# Nanobody mutations against a molybdopterin synthase sulfur carrier subunit

The target is the molybdopterin synthase sulfur carrier subunit from Thermodesulfobacteriota.

Target sequence: MGLLFMALKVFLSSTLRKYYPGYESSAGIDFHLEEGTSVAALLRNLKIPQKWVKIVMVDGVNAAFDHPLEGNERVAFFPPVGGG

Starting nanobody, numbered sequentially rather than by an antibody scheme: QVQLVESGGGLVQPGGSLRLSCAASGIIFEISSVGWYRQAPGKQRELVARSTNEVRTEYADSVKGRFTISRDNDKSTVYLQMNSLKPEDTAVYYCNIQGYDPASRRVEESWGQGTQVTVSS

Every structure and outcome described here was computed, and none was measured.

1. The first candidate carried I31F in the binder's CDR1. The starting design, which served as the baseline, had no reliably predicted binding mode, so I31 had no known partners. The candidate came out behind in the prediction. Its placement was also uncertain, so an aromatic ring here was not enough by itself.

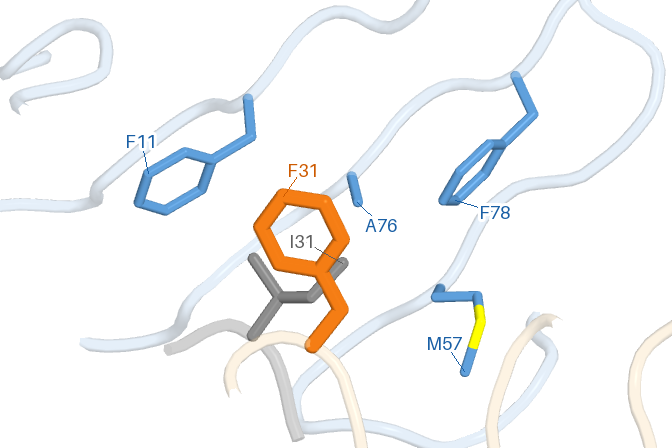
Close-up of I31F near target F11, M57, A76 and F78, with the old side chain gray, the new one orange and target residues blue. Each close-up shows one of several predicted models, with close polar atoms joined by dashes; some don't hold up in repeat predictions, and the text doesn't count them.

2. I31F was combined with R56K in CDR2 and R105Y in CDR3, replacing residues with no assignable contacts. This set finished behind the baseline. No dependable interface formed to explain why.

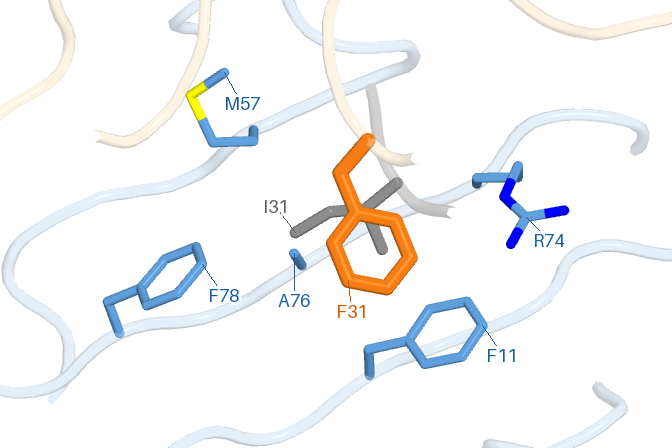
I31F with target F11, M57, R74, A76 and F78.

3. S32T, R56H and Y100E altered each of the binder's CDRs, again at positions whose partners were unknown. The prediction put this candidate behind. Its docking remained unresolved, and no single mutation could be blamed.

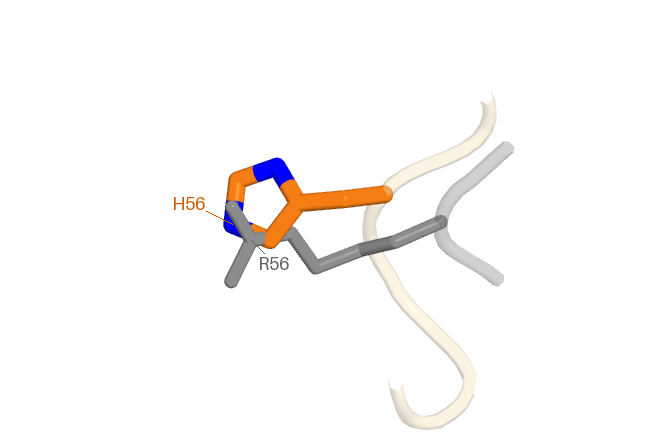
R56H, with the old binder laid onto the new pose and no target residue close enough to draw.

4. R56Y traded a positive charge with no established partner for an aromatic ring. The candidate came out behind, with no trustworthy contacts to interpret.

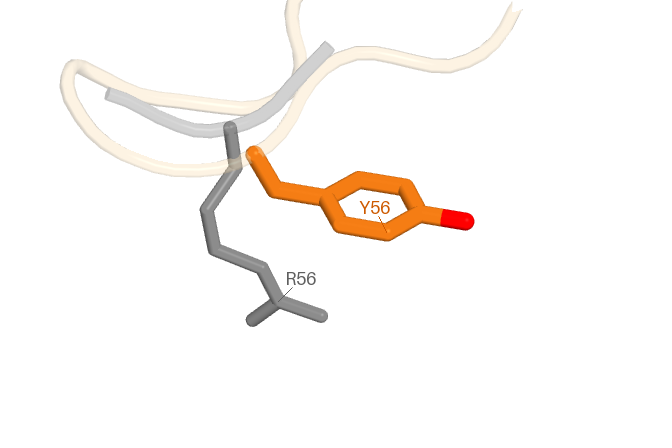
R56Y, with the old binder superimposed on the new pose and no target residue within drawing range.

5. N53S shortened a polar CDR2 residue whose contacts were likewise undefined. Serine trailed the baseline in the prediction, and the binder still had no settled position.

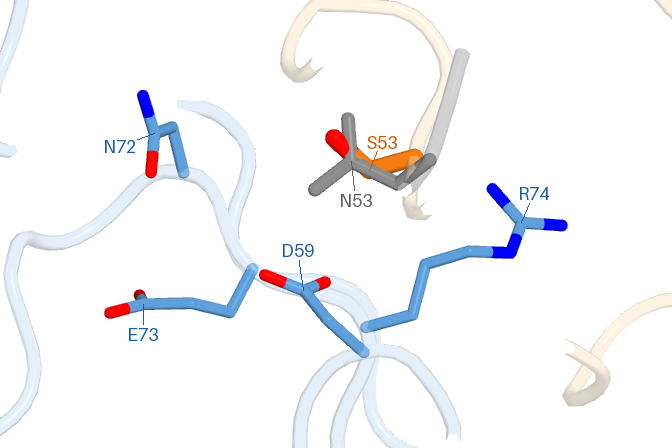
N53S with target D59, N72, E73 and R74.

6. G99L put a hydrophobic side chain on a CDR3 glycine with no known neighbors on the target. This candidate fell behind. Its model was too uncertain to show whether added bulk or lost flexibility mattered.

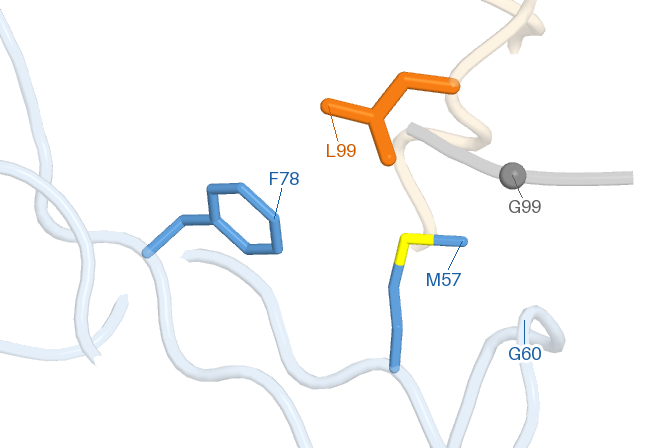
G99L with target M57, G60 and F78.

7. I31F and R105Y were joined by T52K in CDR2, none of the original residues having defined contacts. The candidate came out far ahead in the prediction and became the baseline, now with a credible interface. Binder F31 nestled against target V10, F11, R74 and V75, and its backbone hydrogen-bonded to that of target G60. Binder K52 lay against target D59, and binder Y105 against target V81. The rings plausibly covered nonpolar surface while the lysine complemented an acidic loop. Candidate 2 had carried the same rings without docking reliably, which suggested a role for K52, but it also differed at position 56, so the credit stayed with the combination.

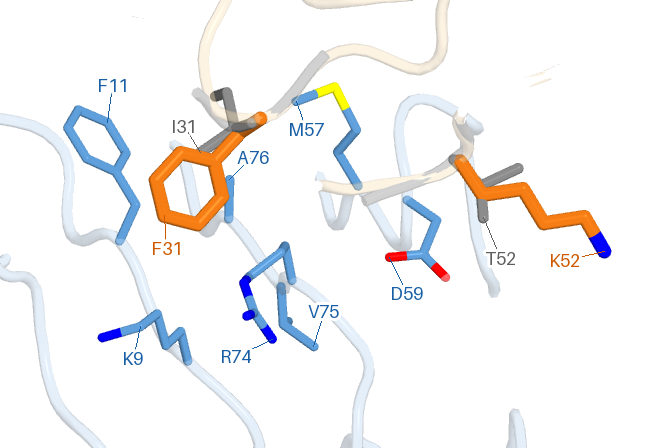
I31F and T52K with target K9, F11, M57, D59, R74, V75 and A76.

8. Y100N replaced a CDR3 ring that rested on target M57 and F78 with a small amide. The prediction placed it far behind, and the binding mode became uncertain. Asparagine probably could not cover these hydrophobic strand residues as a ring did.

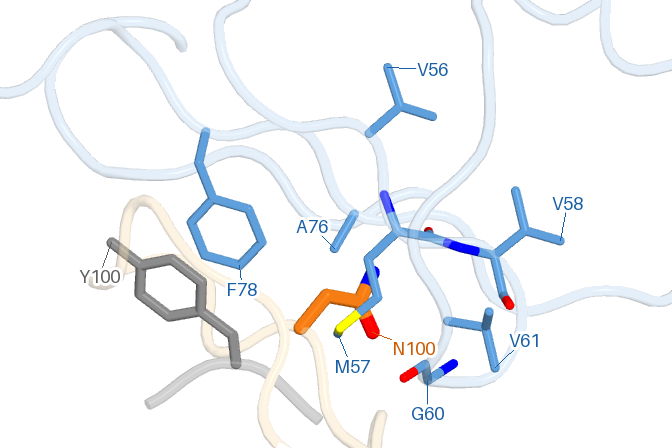
Y100N laid onto the earlier design's pose, with target V56, M57, V58, G60, V61, A76 and F78.

9. N53T changed a binder residue that hydrogen-bonded to target D59 and the backbone of target N72, while leaning on target R74. Threonine came out far behind, with no reliable placement. Like the serine tried earlier, it is polar but lacks the reach and geometry of an amide, which was probably needed to bridge those partners.

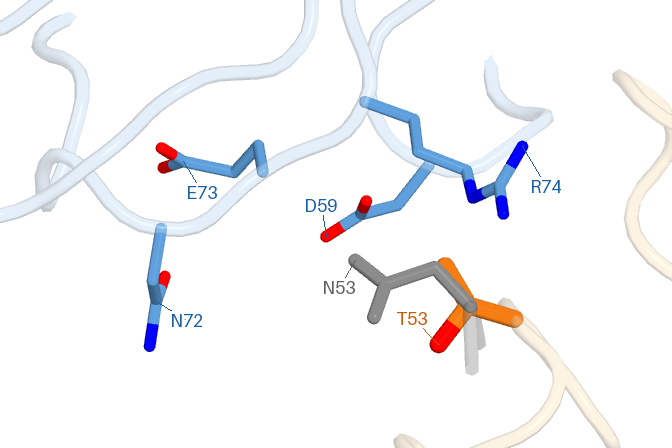
N53T with target D59, N72, E73 and R74.

10. F31T, E54A and Y105R were made together. Binder F31 had occupied the patch around target F11, binder E54 had formed a salt bridge with target R74, and binder Y105 had touched target V81. This candidate landed far behind in the prediction and lost its defined interface. Removing both ring contacts and an ion pair was a likely cause, though their shares could not be separated.

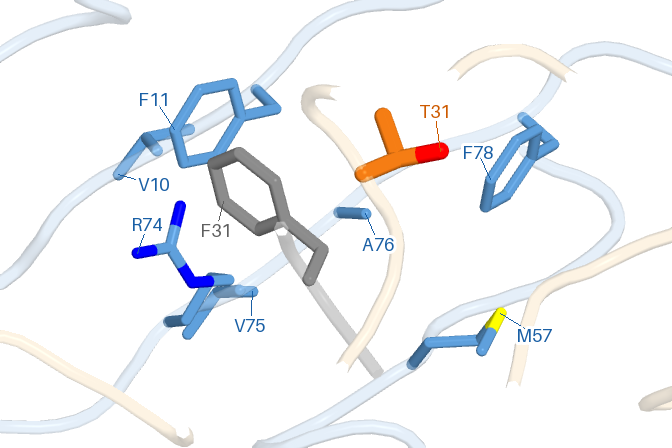
F31T with target V10, F11, M57, R74, V75, A76 and F78.

11. Y100F removed only the hydroxyl from the binder ring lying on target M57 and F78. It came out ahead and was carried forward as the baseline. F100 kept those partners and also reached target I55. Binder Y105 gained contacts with target I55 and P79, including a hydrogen bond to the P79 backbone. Taken with Y100N, this suggested that the site favored a large, wholly nonpolar side chain, which may have let CDR3 settle more closely.

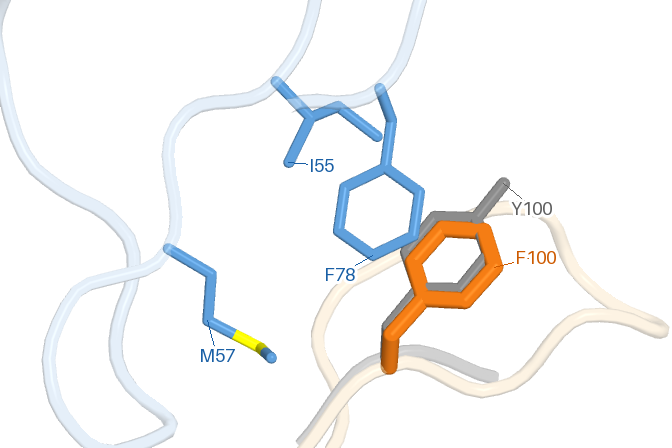
Y100F with target I55, M57 and F78.

12. The next candidate combined F31I, N53T and Y105G. Binder F31 had contacted target K9, V10, F11, G60, R74 and V75; binder N53 had linked target D59 and N72; and binder Y105 had covered target I55, P79 and V81. The prediction left it far behind, without a dependable binding mode. N53T alone had already been very costly, so this said little about either ring separately.

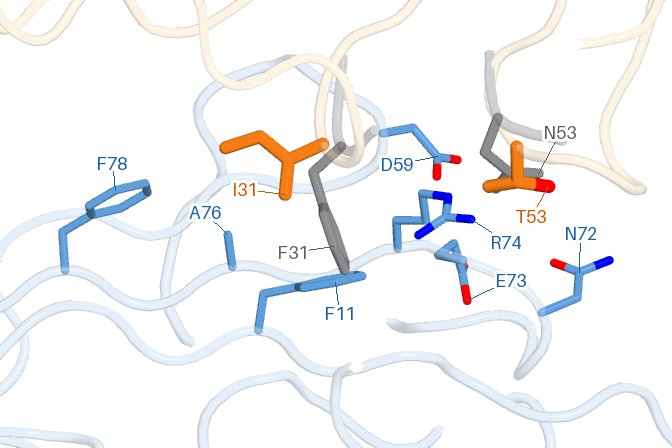
F31I and N53T with target F11, D59, N72, E73, R74, A76 and F78.

13. R56K kept the charge of a CDR2 residue that formed salt bridges with target D59 and E70 and lay against target N72. Lysine came out ahead in the prediction, giving a new baseline. It preserved both bridges, added one to target E73 and hydrogen-bonded to target N72. Elsewhere, binder E30 paired with target K9 and binder V55 met target N72, while binder N53 lost touch with target R74. The compact ammonium group probably fitted this acidic cluster better than a broad guanidinium. The same mutation had been part of candidate 2, where no stable interface existed for it to refine.

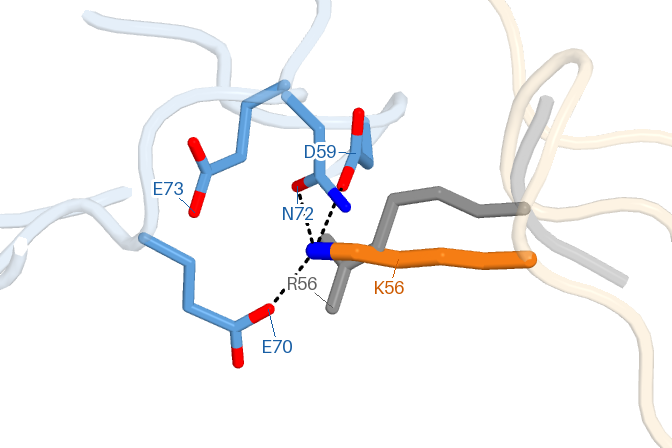
R56K with target D59, E70, N72 and E73.

14. V55N made a binder CDR2 residue polar where it touched target M6 and N72. The candidate came out about level in the prediction, and the baseline kept valine. Binder N55 still contacted target M6 and hydrogen-bonded to the target N72 backbone, while binder N53 regained target R74. The new bond may only have offset the cost of taking an amide out of water.

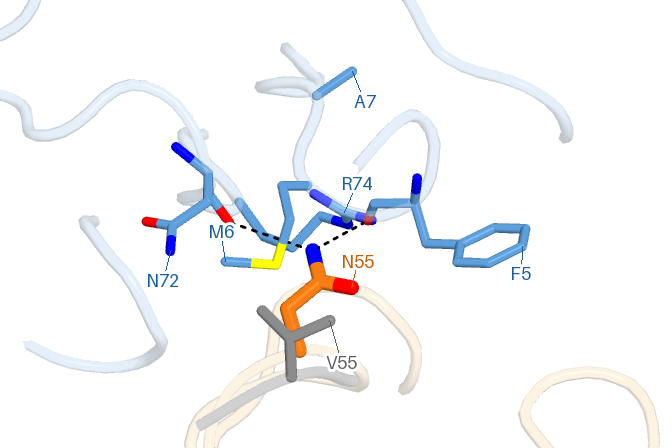
V55N with target F5, M6, A7, N72 and R74.

15. S33D introduced an acid in CDR1, where serine had only grazed target D59 and G60. It finished far behind, and the binder could no longer be placed reliably. Repulsion from target D59 was a likely reason, perhaps compounded by crowding.

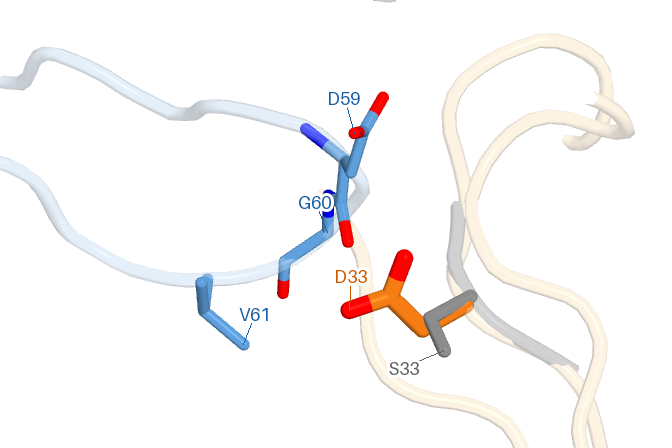
S33D laid onto the earlier design's pose, with target D59, G60 and V61.

16. G99F added a ring where the binder's glycine made slight contact with target M57 and G60. In the prediction it fell far behind, and the docking became doubtful. Leucine had also trailed here, albeit before an interface existed. There may have been no room for a bulky side chain, or CDR3 may have needed glycine's backbone freedom.

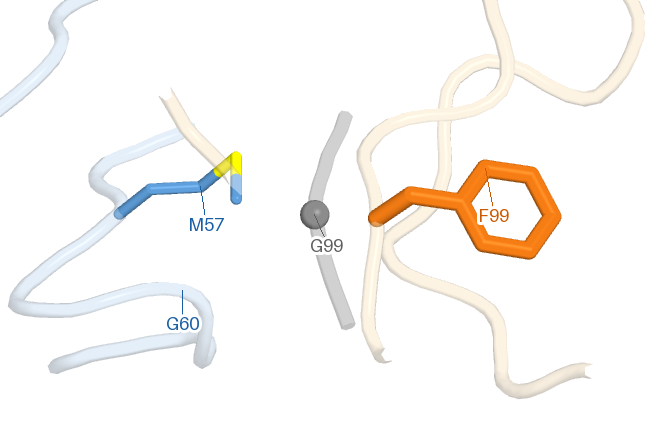
G99F with target M57 and G60.

17. E30W, V55I and Q98Y enlarged side chains across the binder's CDRs. E30 had formed salt bridges with target K9 and R74, V55 had touched target M6 and N72, and Q98 had brushed target G60 and V61. The candidate came out behind, though it remained docked. Binder W30 lay against target K9, F11, G28 and R74 and hydrogen-bonded to the target S25 backbone. The new isoleucine kept valine's partners, and binder Y98 made only glancing contacts. Binder F31 shifted from target K9 and V10 toward M57, A76 and F78, while binder I28 lost target F78. The lost salt bridges and rearranged CDR1 may have outweighed the added packing, but no mutation was tested alone.

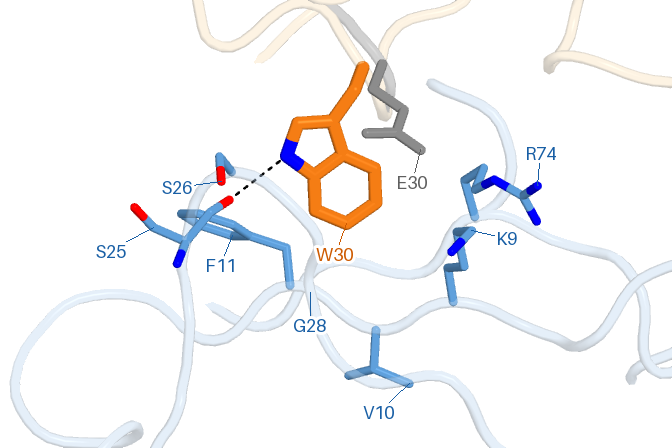
E30W with target K9, V10, F11, S25, S26, G28 and R74.

18. F31N, S32D and S33T changed consecutive CDR1 residues. Binder F31 had sat on the strands around target F11 and V75, while both serines skimmed target G60, and S33 also target D59. The prediction put this candidate far behind, with no credible placement. Losing the ring and adding an acid near the target's acidic loop could each have contributed.

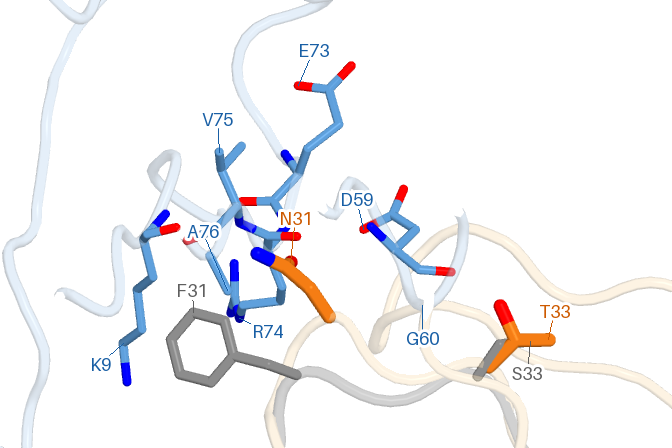
F31N and S33T laid onto the earlier design's pose, with target K9, D59, G60, E73, R74, V75 and A76.

The best design overall was candidate 13, carrying I31F, T52K, R56K, Y100F and R105Y. It came out far ahead of the start, with a confidently predicted interface.

Final sequence: QVQLVESGGGLVQPGGSLRLSCAASGIIFEFSSVGWYRQAPGKQRELVARSKNEVKTEYADSVKGRFTISRDNDKSTVYLQMNSLKPEDTAVYYCNIQGFDPASYRVEESWGQGTQVTVSS

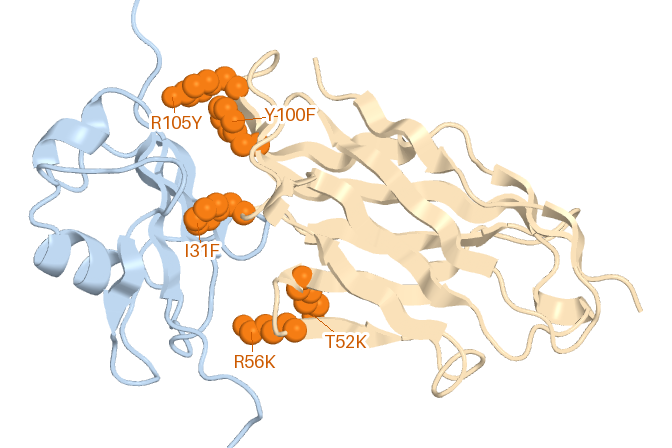
The whole final complex, with the target pale blue, the binder pale orange and side chains that differ from the start as orange spheres.

The predictions favored hydrophobic cover for the target's strands and neighboring loops. Binder F31 lay on target V10, F11 and V75, binder F100 on target I55, M57 and F78, and binder Y105 on target I55, P79 and V81. Binder I28 extended this cover over target F11 and F78, as did binder V107 over target M57 and V61. The preference was clearest at binder position 100, where phenylalanine led tyrosine and asparagine fell far behind. The rings at 31 and 105 were supported mainly by their contacts and by combined mutations.

Around that surface, the predictions favored matched charges and precise hydrogen bonds. Binder K56 suited target D59, E70 and E73, binder N53 bridged target D59 and N72, and binder E30 and E54 paired with target R74, with E30 also reaching target K9. Binder K52 arrived with the combination that established the interface, although it was not among the final design's main contacts. Binder position 55 accepted either valine or asparagine. The changes to avoid, as modelled, were an acid at binder position 33 beside target D59, bulk at binder G99, serine or threonine in place of binder N53, and a small polar replacement for binder F100.